Client: A phenylalanine sits in a short loop between helices at the binding site of my target, a DUF3791 domain-containing protein from the FCB group. The target sequence is: MTYEQLDFTTYCIGLLACRLGMNQRDVYDKLKESSILDDYIVKAYEVLHTFSSDYIADDLLGYMKEKGVIE

My starting antibody Fv is: VH: QVQLVQSGAEMKKPGSSVKVSCKASGGTFNKFNIDWVRQAPGQGLEWMGGINMEFGTTKYAEKFQGRLTITADRATNTAYMELSSLRFEDTAIYYCARDSAEYSALGNMAYWGQGTLVTVSS VL: DIVMTQSPLSLPVTPGEPASISCRSNQSLEFGPGKTALNWYLQRPGQSPQVLIYFVYKQAPGVPDRFSGSGSGTDFTLKISRVEAEDVGVYYCMQIAQLPATFGPGTKVDIK

Consultant: All structures and binding changes here are computed predictions, not measurements. Numbering is sequential along each chain. HC and LC mark the antibody's heavy and light chains, and unmarked residues, such as that Phe51, are the target's. Each variant is compared with the baseline, the best design so far.

Client: LC Phe55 grazes Tyr55. Would valine in its place change binding?

Consultant: Yes, predicted binding is weaker, with no reliable pose. So faint a contact hardly explains the loss.

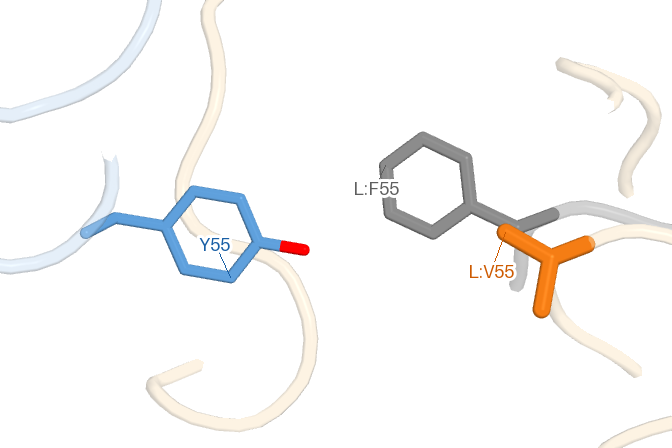
Valine in place of LC Phe55 near Tyr55, with old side chains gray, new ones orange and target residues blue. In every panel, a dashed line is a polar contact in that particular model; the description keeps to bonds found in a majority of the models.

Client: LC Phe31 rests against Tyr40, Val47, Leu48 and Phe51. Could valine there boost binding?

Consultant: No, it is predicted to reduce binding sharply, and the pose is uncertain. Valine is probably too short to span this hydrophobic patch.

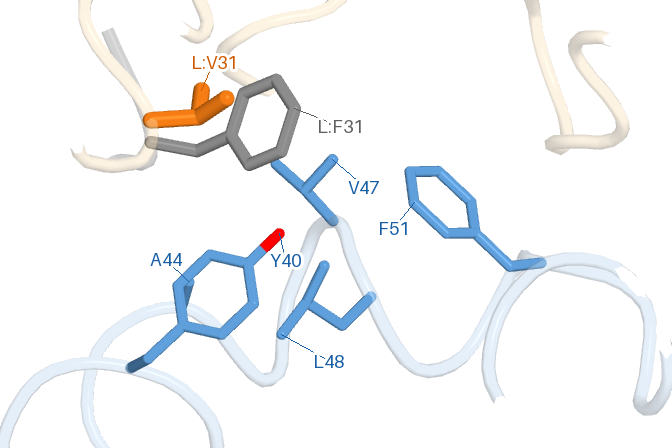
Valine in place of LC Phe31, with Tyr40, Val47, Leu48 and Phe51.

Client: HC Ala105 lies against Phe51, and HC Leu106 against Thr50, with a backbone hydrogen bond. Is complex formation favoured by leucine at 105 plus phenylalanine at 106?

Consultant: It is predicted to be strongly disfavoured, without a dependable pose. Crowding is plausible, but either edit could be responsible.

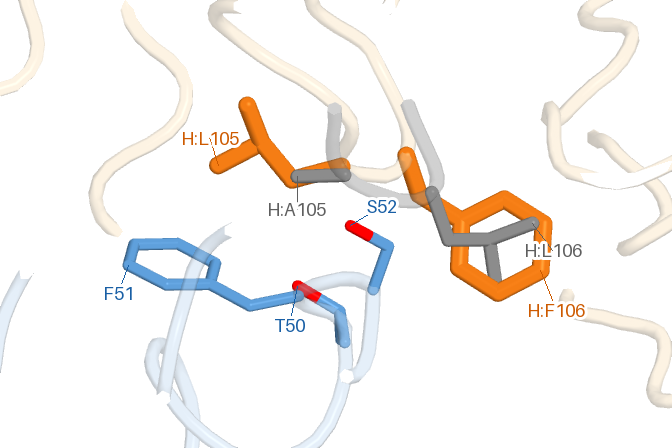
Leucine in place of HC Ala105 and phenylalanine in place of HC Leu106, with Thr50, Phe51 and Ser52.

Client: Is binding worse or better with just histidine in place of HC Leu106, against Thr50?

Consultant: Far worse in the prediction, with no settled pose. A polar ring probably fits Thr50's methyl group less well than leucine does.

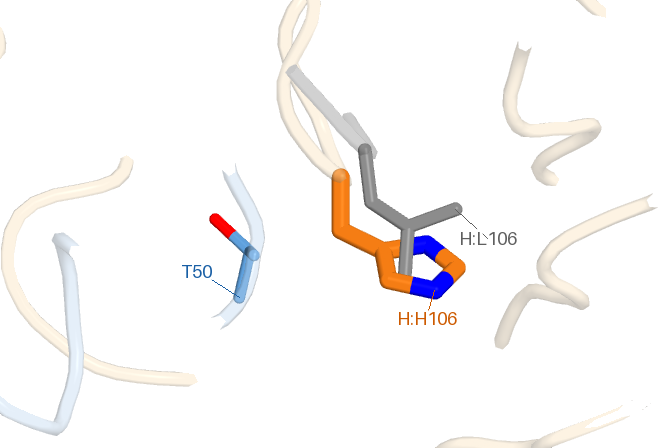
Histidine in place of HC Leu106, beside Thr50.

Client: HC Tyr103 leans on Tyr55, and LC Ile96 brushes Val47. True or false: aspartate and leucine in their respective places would cost binding.

Consultant: True, predicted binding drops and the pose is unclear. Aspartate gives up an aromatic contact and brings negative charge toward an acidic helix, though neither edit is isolated.

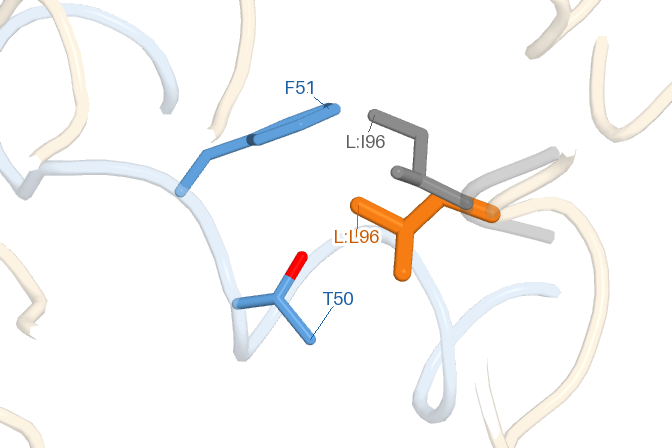
Leucine in place of LC Ile96, with Thr50 and Phe51.

Client: LC Gly32 just reaches Tyr40. How would you categorise asparagine there?

Consultant: As strongly affinity-reducing in the model, with no trustworthy pose. This loop may need glycine's small size or unusual backbone freedom.

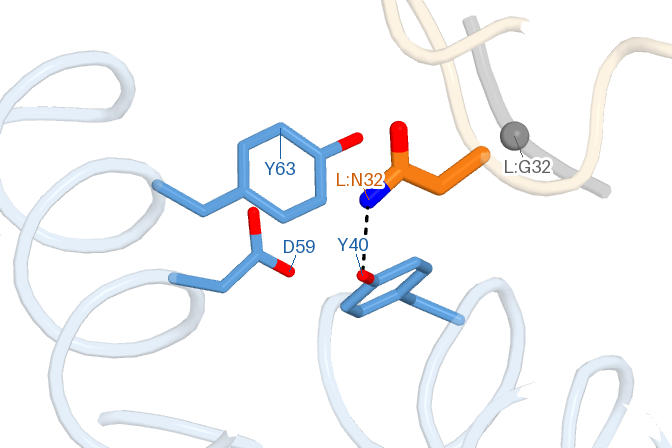
Asparagine in place of LC Gly32, with Tyr40, Asp59 and Tyr63.

Client: HC Glu54 hydrogen-bonds to Ser53. Would methionine there alter binding?

Consultant: Yes, predicted binding is much weaker and the pose unresolved. Methionine is a poor hydrogen-bond acceptor, so it probably cannot hold the serine.

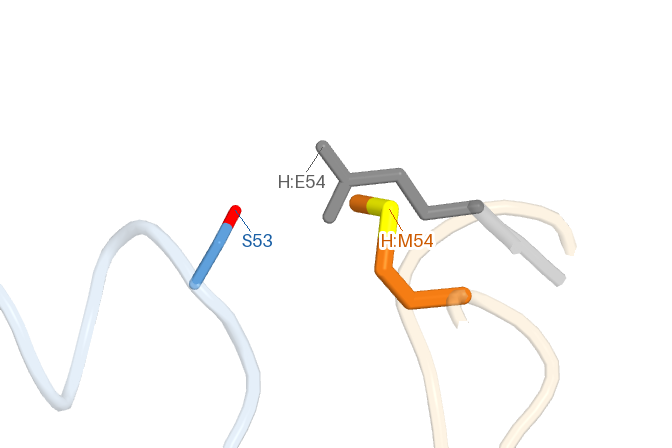
Methionine in place of HC Glu54, beside Ser53.

Client: LC Lys35 lies along Tyr40 and forms a salt bridge with Asp59. Could asparagine there boost binding?

Consultant: No, modelled binding falls steeply, and no firm pose emerges. Short and neutral, asparagine presumably replaces neither contact.

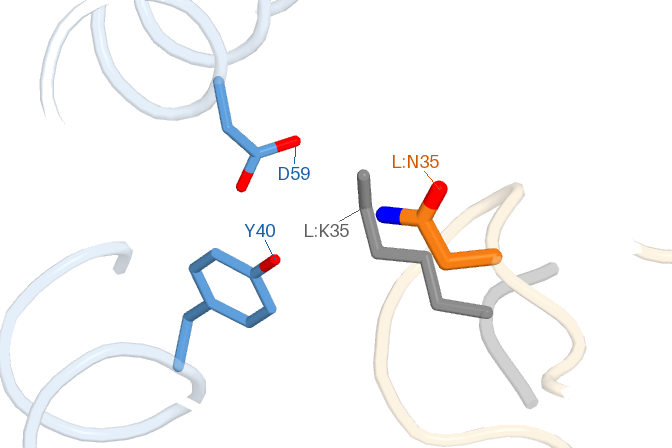
Asparagine in place of LC Lys35, with Tyr40 and Asp59.

Client: HC Phe55 contacts Tyr11 and Ser53, while HC Leu106 meets Thr50. Is the complex favoured by isoleucine at 55 with valine at 106?

Consultant: Disfavoured, the model says, and the pose is doubtful. Both side chains shrink and may lose reach, but their effects cannot be separated.

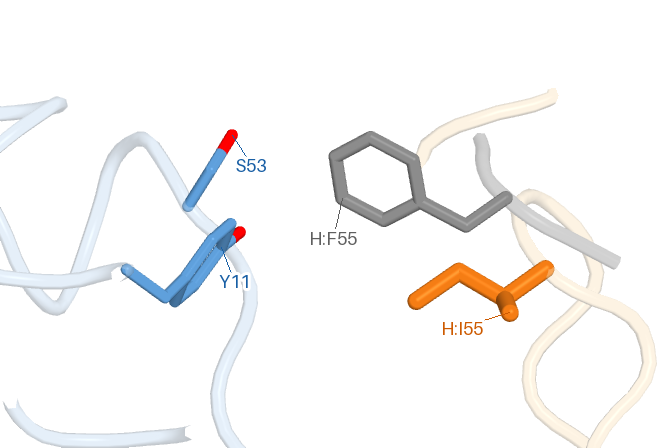
Isoleucine in place of HC Phe55, with Tyr11 and Ser53.

Client: Is binding worse or better with tyrosine in place of LC Phe31, on the patch of Tyr40, Val47, Leu48 and Phe51?

Consultant: Far better in the prediction, so this becomes the baseline. Tyrosine keeps those contacts and adds Ala44, while LC Phe55 settles against Phe51. The ring seems to preserve the coverage valine lacks, with the hydroxyl extending its reach.

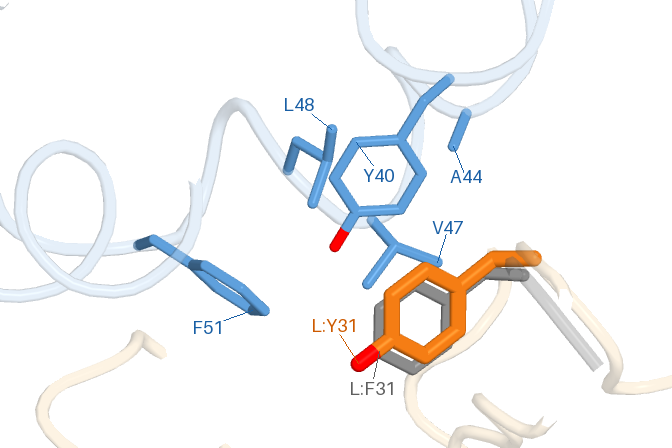
Tyrosine in place of LC Phe31, with Tyr40, Ala44, Val47, Leu48 and Phe51.

Client: LC Ala97 skims Glu46 and Val47. True or false: valine there would cost binding.

Consultant: True, computed binding declines. Valine sits more firmly on Val47, but LC Phe55 loses its packing with Phe51, so a local gain may disturb the fit nearby.

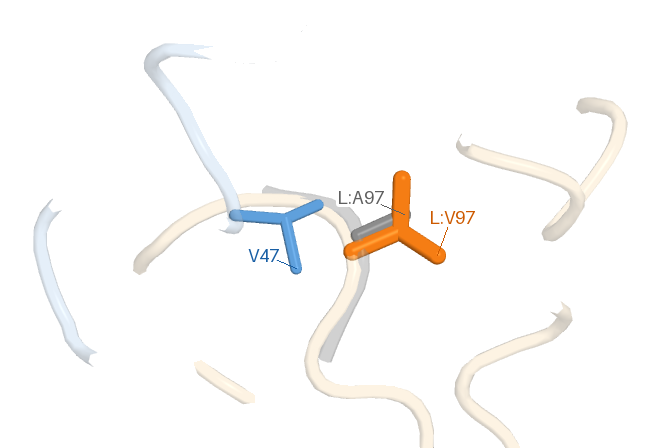
Valine in place of LC Ala97, beside Val47.

Client: HC Phe55 now only grazes Tyr11, and LC Lys35 holds Tyr40 and Asp59. Categorise valine in place of the former with phenylalanine in place of the latter.

Consultant: Strongly affinity-reducing in the prediction, with no credible pose. Losing the salt bridge would fit the asparagine result, although the HC edit may contribute.

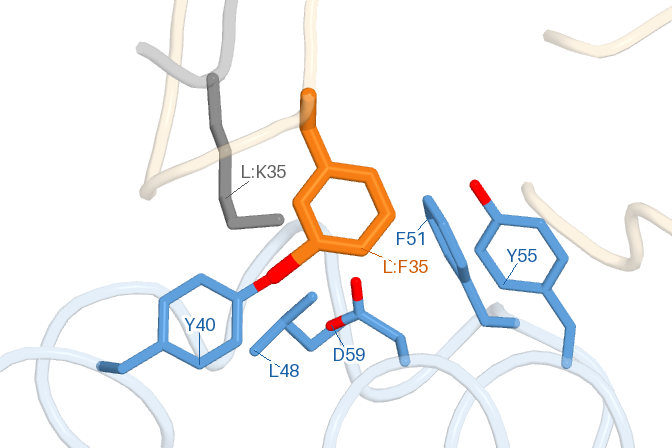
Phenylalanine in place of LC Lys35, with Tyr40, Leu48, Phe51, Tyr55 and Asp59.

Client: HC Ser104 hydrogen-bonds to Ser52 through backbone and side chain, and LC Phe55 rests on Phe51. Would alanine and tyrosine, respectively, change binding?

Consultant: No, predicted binding is essentially level, so the baseline stays. Alanine keeps the backbone bonds, and the tyrosine only brushes Phe51 and Tyr55. New packing of HC Ala105 on Tyr55 and LC Pro33 on Tyr63 may offset the lost hydroxyl bond.

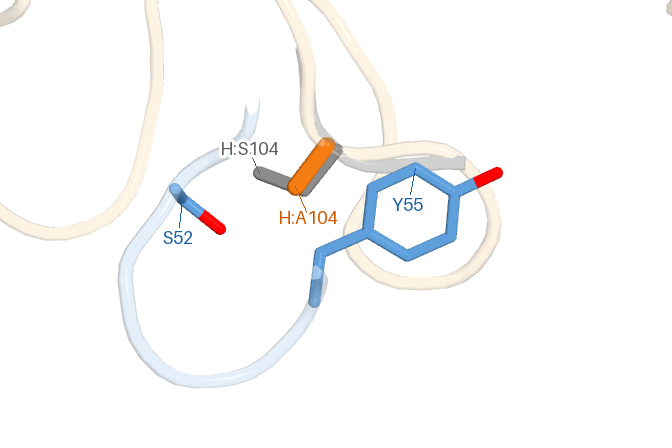
Alanine in place of HC Ser104, with Ser52 and Tyr55.

Client: Could lysine in place of HC Glu54, the partner of Ser53, boost binding?

Consultant: No, it is expected to weaken binding greatly, and the pose is uncertain. Like methionine, lysine lacks the carboxylate, which suggests that Ser53 needs a good acceptor.

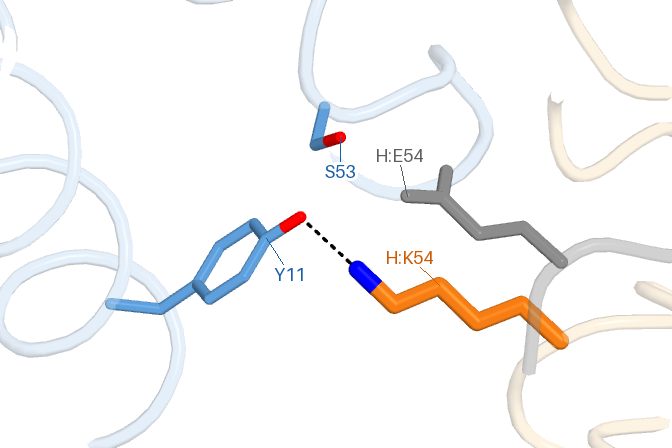
Lysine in place of HC Glu54, with Tyr11 and Ser53.

Client: HC Lys31 forms a salt bridge with Asp54, and LC Ile96 brushes Val47. Is the complex favoured by isoleucine and threonine in their respective places?

Consultant: Predicted formation is about unchanged, and neither edit is kept. Isoleucine makes no lasting contact, while threonine still brushes Val47. This salt bridge appears dispensable, at least in this pairing.

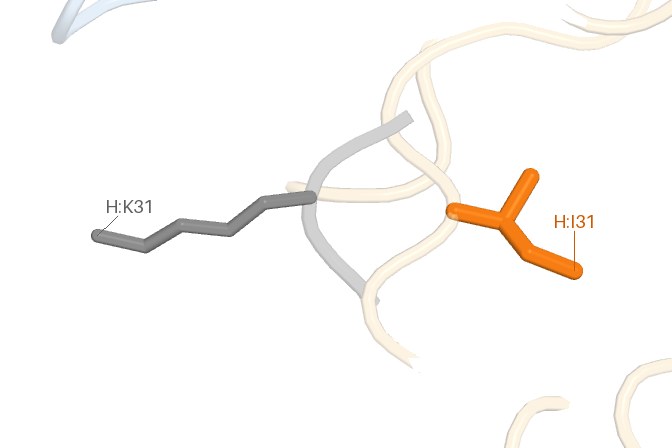
Isoleucine in place of HC Lys31, with the old binder laid onto the new pose and no target residue close enough to draw.

Client: HC Ala105 lies against Phe51, and LC Ala97 skims Glu46 and Val47. Is binding worse or better with glycine at 105 and valine at 97?

Consultant: Better in the model, and both edits join the baseline. Each new residue makes only light contact. HC Tyr103 loses its packing on Tyr55, and HC Ser104 loses its backbone bonds to Ser52. In exchange, HC Asn33 and HC Glu54 bond to the backbones of Thr50 and Ser53, respectively, and HC Lys59 meets His49. Since valine alone is a predicted loss, glycine probably lets the interface resettle, though the two may cooperate.

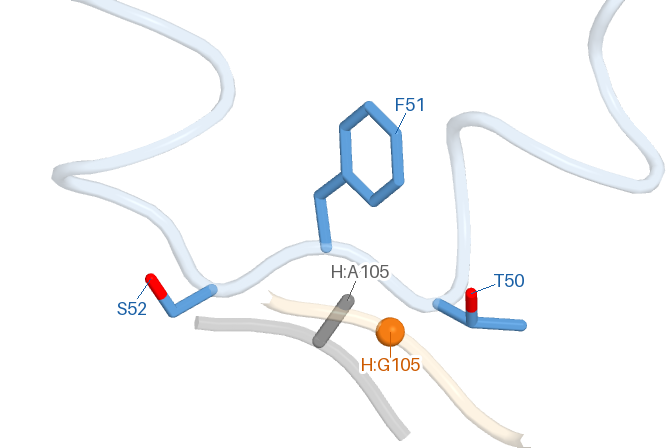
Glycine in place of HC Ala105, with Thr50, Phe51 and Ser52.

Client: HC Asn52 scarcely reaches Thr50. True or false: leucine there would cost binding.

Consultant: False, predicted binding improves, giving a new baseline. Leucine fits against Thr50, probably offering its methyl group a better nonpolar partner than the amide does.

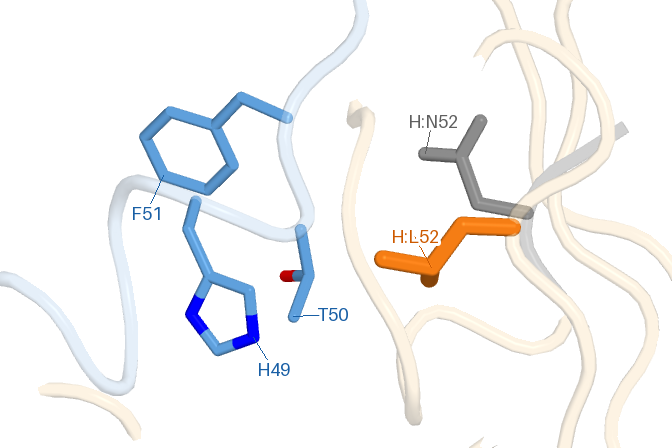
Leucine in place of HC Asn52, with His49, Thr50 and Phe51.

Client: HC Gly105 lightly touches Thr50 and Phe51. How would you categorise leucine there?

Consultant: As affinity-reducing, by prediction. Leucine presses on Phe51, HC Tyr103 regains Tyr55, and HC Ser104 rearranges its bonds to Ser52. However, HC Asn33 loses its bond to Thr50, and HC Lys59 its packing on His49. Bulk here seems to undo the arrangement that glycine allows.

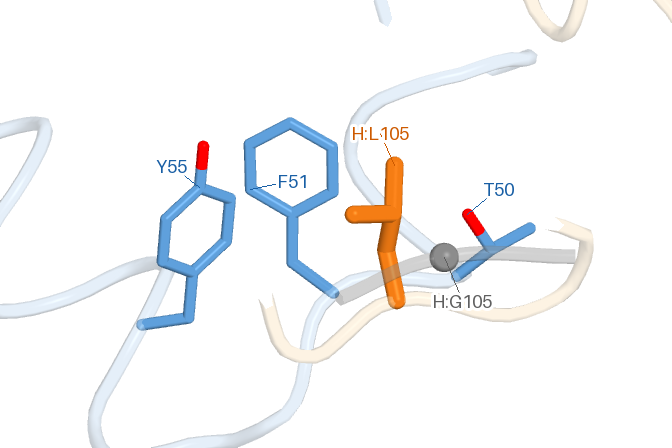
Leucine in place of HC Gly105, with Thr50, Phe51 and Tyr55.

Client: Which design comes out best overall?

Consultant: The one with LC Tyr31, LC Val97, HC Leu52 and HC Gly105. Its modelled interface is confident, and its predicted binding is far better than the start's. Its sequence is: VH: QVQLVQSGAEMKKPGSSVKVSCKASGGTFNKFNIDWVRQAPGQGLEWMGGILMEFGTTKYAEKFQGRLTITADRATNTAYMELSSLRFEDTAIYYCARDSAEYSGLGNMAYWGQGTLVTVSS VL: DIVMTQSPLSLPVTPGEPASISCRSNQSLEYGPGKTALNWYLQRPGQSPQVLIYFVYKQAPGVPDRFSGSGSGTDFTLKISRVEAEDVGVYYCMQIVQLPATFGPGTKVDIK

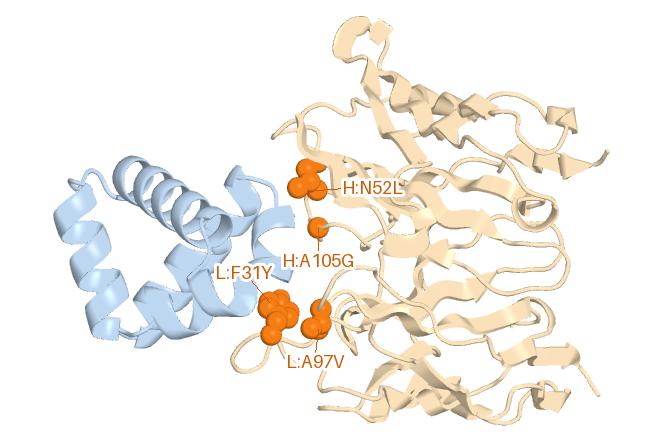
The final complex, with the target pale blue, the binder pale orange and the changed side chains as orange spheres.

Client: What does this target want from a binder?

Consultant: The predictions favor an aromatic ring at LC 31, best as tyrosine, over Tyr40, Ala44, Val47 and Leu48. Beside it, they favor glycine at LC 32 and lysine at LC 35, reaching Asp59. Thr50 suits leucines at HC 52 and 106, Ser53 suits glutamate at HC 54, and glycine appears best at HC 105.

They disfavor shrinking the rings at LC 31 or LC 55, removing the charge at LC 35 or HC 54, putting histidine at HC 106, and adding bulk at LC 32 or HC 105. Extra packing at one position can cost contacts elsewhere, so each edit is best judged across the whole interface.